Student: The target is a PARP-type domain-containing protein from a Candidatus Rokubacteria bacterium: MDTQALRILIRKKIRKKLDDGSLPHGSASTVWWSPGDGETCDACGMTITKGQLLMDGAARVGRGDWSVQFHVACFEVWNEERRTRKTA

The starting design is a 69-residue minibinder: SEYEILKRILESLYLKARERLGESYSDRVARYIAEFERRMRETPDDEDAAMQPVMEAYDFVRQAIAANQ

In silico complex, binder last:
């Protein structure tokens, strides 16, 4: 079993949140990473622990910036999905 | 089932850690497997609780492989 299965599960969570408006569709304008410190990942809802990397960014939306924090894998999948899934 | 998929991911990570890195690394993944099983028993309706140790194990193995290249 390779890591593709985990990305599929992450993708399902992200698609649901994009579709219901819980995640932004705009690109993150500023992205940096740091060690995790117990943050909640905005994509999968799980904790970003000290043994993991936090991807931190701000997505531009009509009323201002939408701050997002992700695991590395979650950021990659979100960035793929946000470009191909449009809100109706 | 999602539990079966998550368990297969953990088993794959265990084997990859052992083969690519060694027993001390696969022992660490075994701890994540134990935590996954505990959460599955104690909170069977909480998908996120069961997935948490899987995400941690995945990142642990990924980072360890990168550090040893």
């Amino acid at each position: 079993m390779d890591t593709q299965a985990l990305r599929i599960l992450i993708r399902k969570k992200i698609r649901k949140k994009l579709d219901d408006g819980s995640l932004p569709h705009g690109s993150a304008s500023t992205v940096w990473w740091s060690p995790g410190d117990g943050e909640t990942c905005d994509a999968c809802g799980m904790t970003i622990t000290k043994g993991q990397l936090l991807m931190d960014g701000a997505a531009r939306v009509g009323r201002g910036d939408w701050s997002v924090q992700f695991h590395v894998a979650c950021f990659e999948v979100w960035n793929e999905e946000r470009r191909t899934r449009k809100t109706a | 089932s999602e539990y079966e998929i998550l368990k297969r991911i953990l088993e794959s990570l265990y084997l990859k850690a052992r083969e690519r890195l060694g027993e001390s690394y696969s022992d660490r993944v075994a701890r994540y497997i134990a935590e996954f099983e505990r959460r599955m028993r104690e909170t069977p309706d909480d998908e996120d609780a069961a997935m948490q140790p899987v995400m941690e194990a995945y990142d642990f193995v990924r980072q360890a492989i990168a550090a040893n290249q």

Where do they meet?

Tutor: Binder helix 1 lies against the target's helical A5, L6 and L9. Binder helix 3 reaches target L6, I10 and K13, strand residues M46 and T47, and loop residues T49, G51, Q52 and H71. Every structure and binding outcome here is computed rather than measured.

Student: Would S12→K/E56→L hurt the binder's grip?

Tutor: Yes, predicted binding is far weaker, with no reliable pose. In the parent sequence, S12 grazes target D2 and E56 rests on target T49. Leucine may suit that polar loop poorly, but either mutation could be responsible.

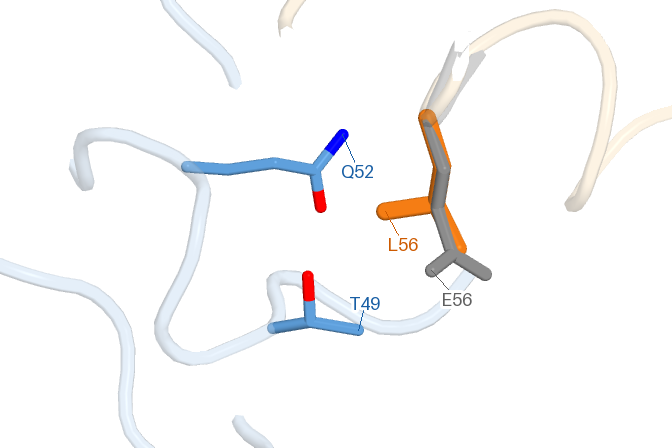
E56→L overlaid on the parent's pose near target T49 and Q52, with the old side chain gray, the new orange and target residues blue. Throughout, dashed lines are the polar contacts of just the one model drawn; the text follows the consensus of the predictions, so the two can differ.

Student: Is L6→S/S12→D/R62→G predicted to be the better binder?

Tutor: No, far worse, without a credible placement. Binder L6 loses the bulk that covers target L9, aspartate may repel target D2, and glycine could loosen helix 3 near target V72. These effects can't be separated.

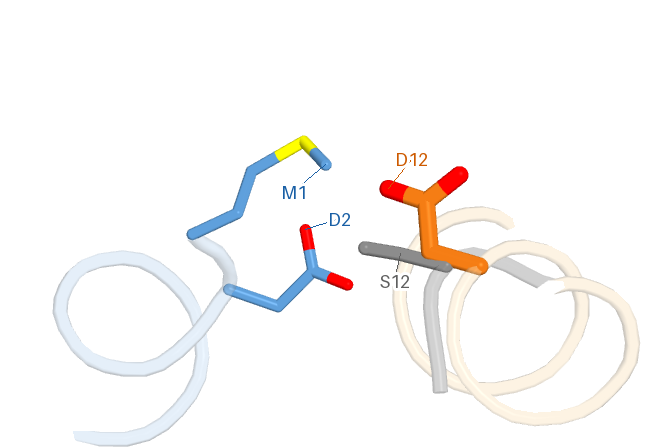
S12→D with target M1 and D2.

Student: Is binding worse or better with K16→E/Y58→A/Q63→H?

Tutor: Much worse in the prediction, and the pose is uncertain. Binder K16 has no stable contact, but Y58 lies against target T3 and L6, and Q63 hydrogen-bonds to target G51's backbone. Removing the ring or replacing the amide could each be costly.

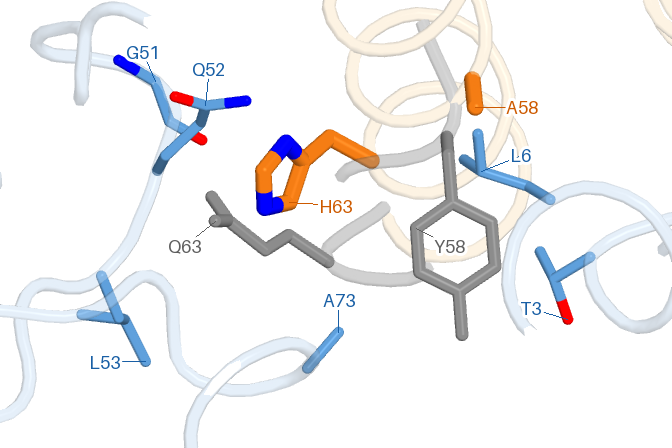
Q63→H and Y58→A near target T3, L6, G51 and Q52.

Student: Which way does binding move with L6→E?

Tutor: Sharply downward, the model predicts, leaving no dependable pose. This lone mutation puts a charge where binder leucine meets target L9. Together with the serine mutant, it suggests this spot needs a hydrophobic side chain.

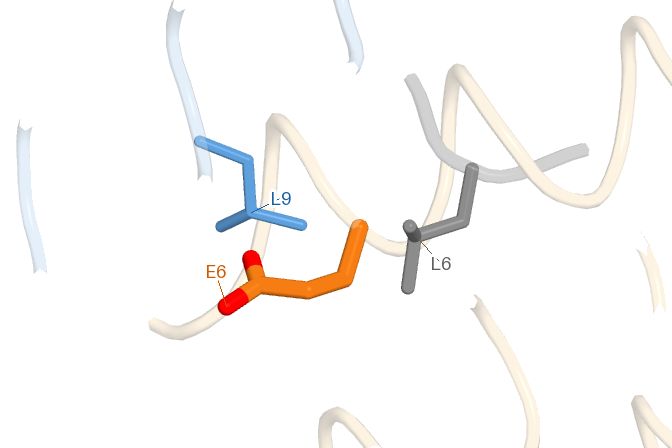
L6→E beside target L9.

Student: Would D48→W/V54→E/E56→N weaken the hold?

Tutor: Yes, greatly, with no trustworthy complex predicted. Tryptophan cannot keep binder D48's salt bridge to target K13, position 54 brings a charge near target L6, and E56 shortens beside target T49. Any of these might contribute.

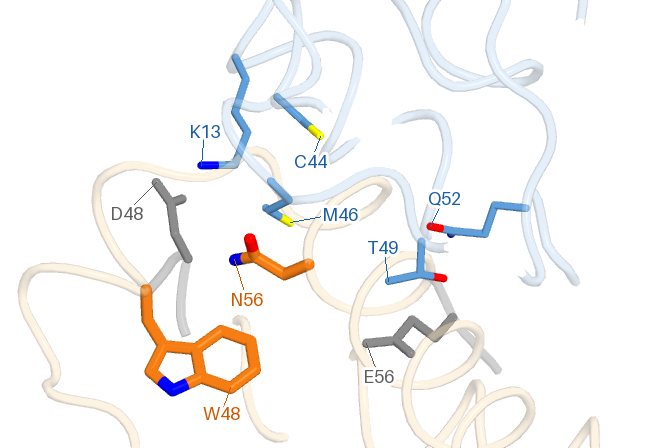
D48→W and E56→N overlaid on the parent's pose near target K13, M46 and T49.

Student: Is R8→F/Q63→H expected to bind better?

Tutor: No, far worse, again without a settled pose. Binder R8 has no lasting target contact, so suspicion falls on Q63's hydrogen bond to target G51. Still, Q63→H never appears alone.

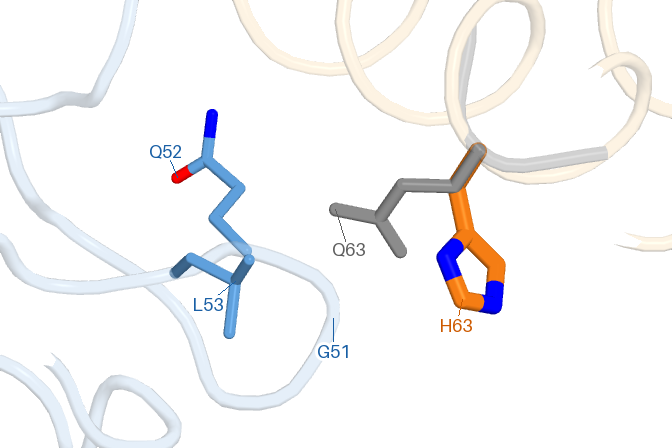
Q63→H overlaid on the parent's pose near target G51, Q52 and L53.

Student: Does E2→D/E42→A make binding worse or better?

Tutor: Better, by prediction, so this becomes the parent sequence. Binder position 2 trades a salt bridge with target K12 for a faint touch on target L9, while position 42 on helix 2 stays off the interface. The contacts don't explain the gain.

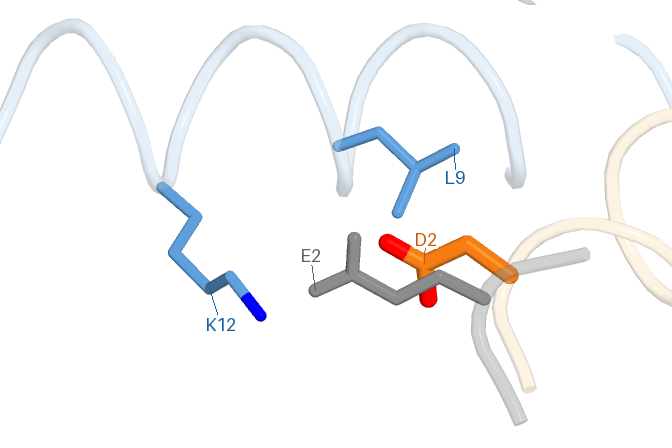
E2→D with target L9 and K12.

Student: In which direction does I9→V shift binding?

Tutor: Upward: predicted binding improves, and the mutation is kept. Valine retains isoleucine's contacts with target A5 and L6, and binder V54 now settles against target L6 too. Perhaps the smaller side chain lets the helices sit closer.

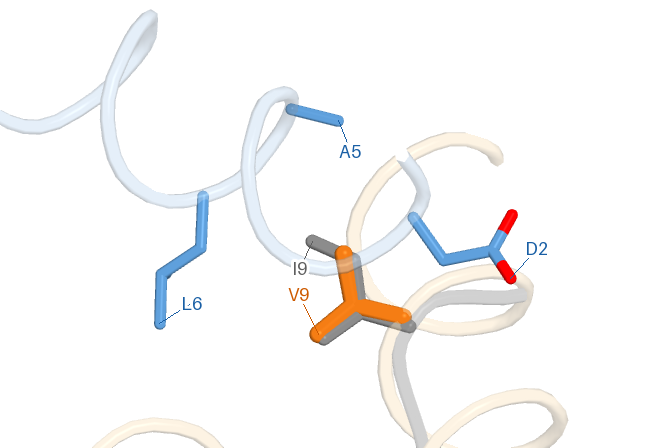
I9→V with target D2, A5 and L6.

Student: Would K16→M/M51→F/P53→V hurt the grip?

Tutor: No, it is predicted to improve it, and all three carry forward. Binder M51 meets target K13 and M46; phenylalanine also reaches target L6, L9 and C44, plausibly filling a hydrophobic hollow. Binder position 16 goes from brushing target T3 to resting on target M1, while 53 has no stable contact either way. Binder Q52 gains target M46, though binder D48 loses its salt bridge. The credit belongs to the set.

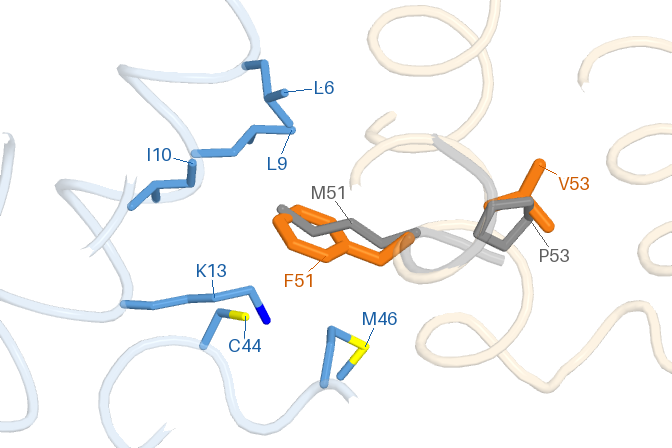
M51→F and P53→V near target L6, L9, K13, C44 and M46.

Student: Is E56→Y/D59→E/R62→H predicted to be the better binder?

Tutor: No, much worse, with no convincing pose. In the parent, E56 meets target T49, D59 hydrogen-bonds to target Q52, and R62 now lies on target V72 and pairs with target E76. The mutant probably disrupts this polar network.

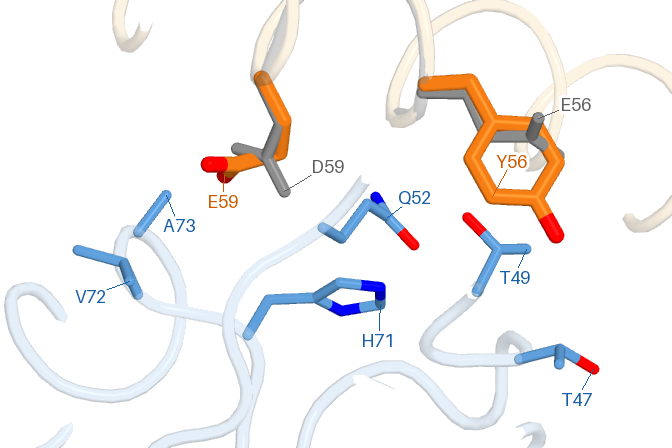
D59→E and E56→Y overlaid on the parent's pose near target T49, Q52 and V72.

Student: Is binding worse or better with L13→I?

Tutor: Worse, as modelled. Binder L13 sits against target T3, which isoleucine only skims. Binder S12 loses target D2, although binder Y58 picks up target M1. Branching nearer the backbone seems to fit less well here.

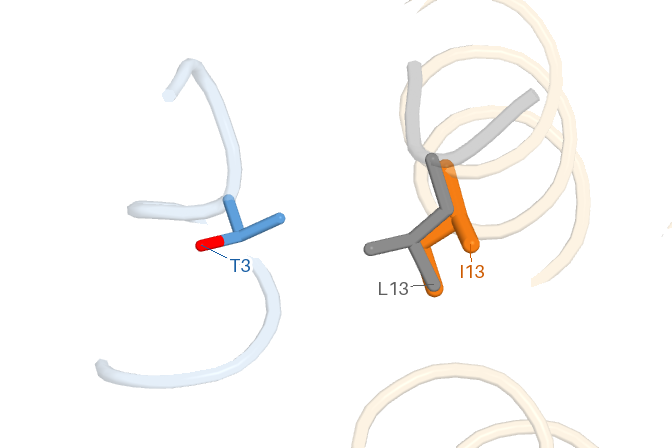
L13→I beside target T3.

Student: Which way does E23→A/E37→D move binding?

Tutor: Neither way: the prediction is about the same, and the parent stays. Both positions lie on binder helix 2, with no persistent target contact before or after.

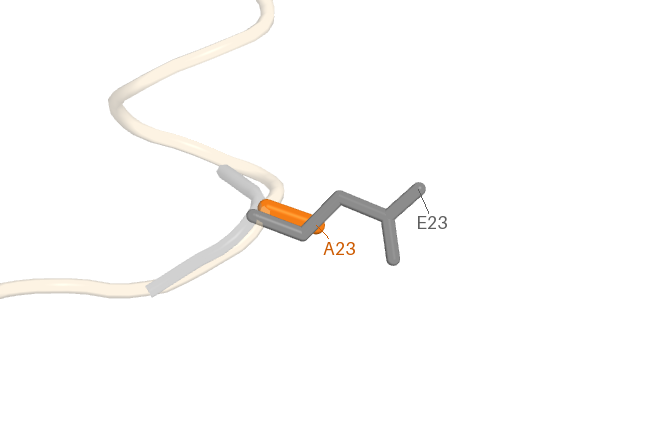
E23→A, with no target residue close enough to draw.

Student: Would Y3→I/I5→V/R8→S loosen the binder's hold?

Tutor: No, predicted binding improves, making this the new parent sequence. Binder position 5 leans on target L9 as either isoleucine or valine, while 3 and 8 remain out of regular contact. The contacts leave this gain unexplained.

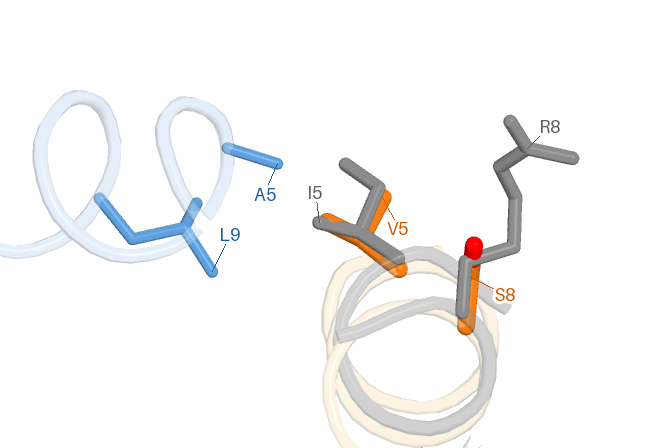
I5→V and R8→S near target A5 and L9.

Student: Is V5→A/E56→S expected to be the better binder?

Tutor: No, far worse. Alanine scarcely reaches target L9, and serine leaves target T49, just grazing target Q52. Binder M55 also loses its backbone hydrogen bond to that Q52. Shortening both side chains appears to loosen both helices' contacts.

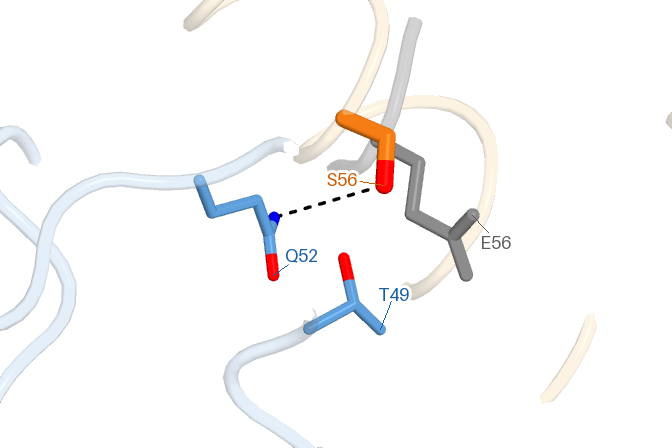
E56→S with target T49 and Q52.

Student: Does F51→Y make binding worse or better?

Tutor: Far worse, according to the prediction. In the parent, the ring touches target L6, L9, I10, K13, C44 and M46. Tyrosine loses L6, I10 and C44. Its hydroxyl is presumably hard to fit or bury in this hydrophobic hollow.

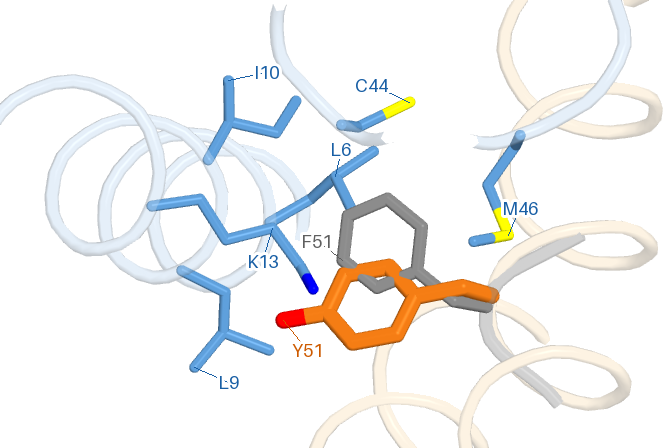
F51→Y among target L6, L9, I10, K13, C44 and M46.

Student: What direction does binding take with V5→S/M55→S/E56→Q?

Tutor: Steeply downward in the model, with no secure pose. Small, polar serines replace binder V5, which covers target L9, and M55, which nestles among target L6, I10 and H71. Lost hydrophobic packing is a likely cause, though position 56 also loses its charge beside target T49.

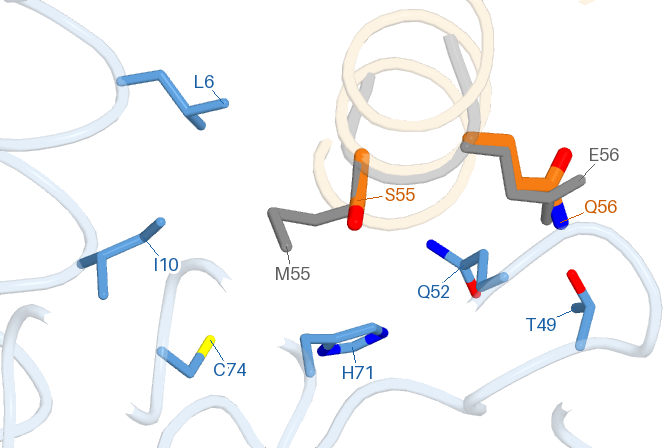
M55→S and E56→Q overlaid on the parent's pose near target L6, I10, T49 and H71.

Student: Would Y32→F hurt the grip?

Tutor: No, predicted binding holds about steady, and the parent stays. Neither ring at this position on binder helix 2 keeps contact with the target.

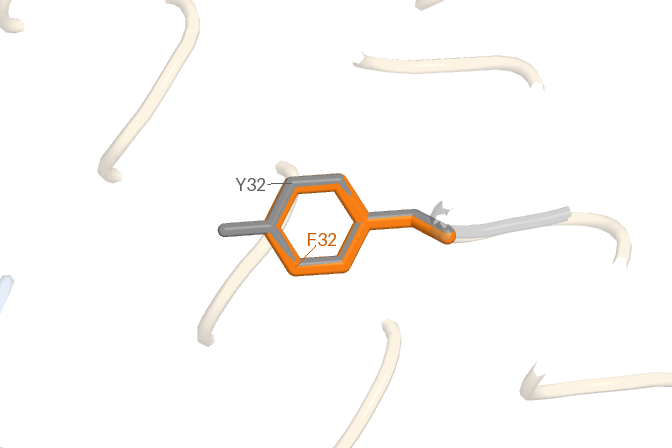
Y32→F, with no target residue near enough to draw.

Student: Which design comes out best overall?

Tutor: The one carrying E2→D/Y3→I/I5→V/R8→S/I9→V/K16→M/E42→A/M51→F/P53→V. It is predicted to bind far better than the start, with a confidently modelled interface: SDIEVLKSVLESLYLMARERLGESYSDRVARYIAEFERRMRATPDDEDAAFQVVMEAYDFVRQAIAANQ

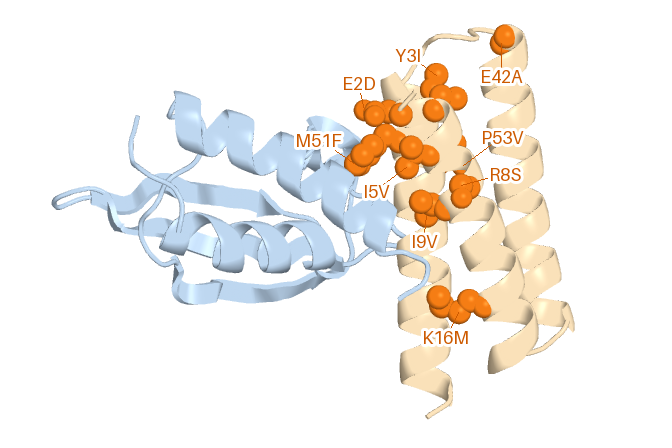
The final complex, with the target pale blue, the binder pale orange and side chains that differ from the start as orange spheres.

Student: So what does this target want from a binder?

Tutor: The predictions favor hydrophobic cover over target L6, L9 and I10: phenylalanine at binder 51, leucine at 6 and valine at 9, supported by binder V5, V54, M55 and Y58. Leucine is preferred to isoleucine at binder 13, against target T3.

Around that core, they favor keeping binder Q52, E56, D59 and Q63 along the target's T47 to Q52 stretch. In the final model, binder D2 also forms a salt bridge with target K12. Every mutant altering E56 or Q63 is predicted to bind far worse, though each carries other mutations too.

They argue against a charge at binder 6, a hydroxyl on the ring at 51 and, less certainly, very small side chains at 5, 55 or 58.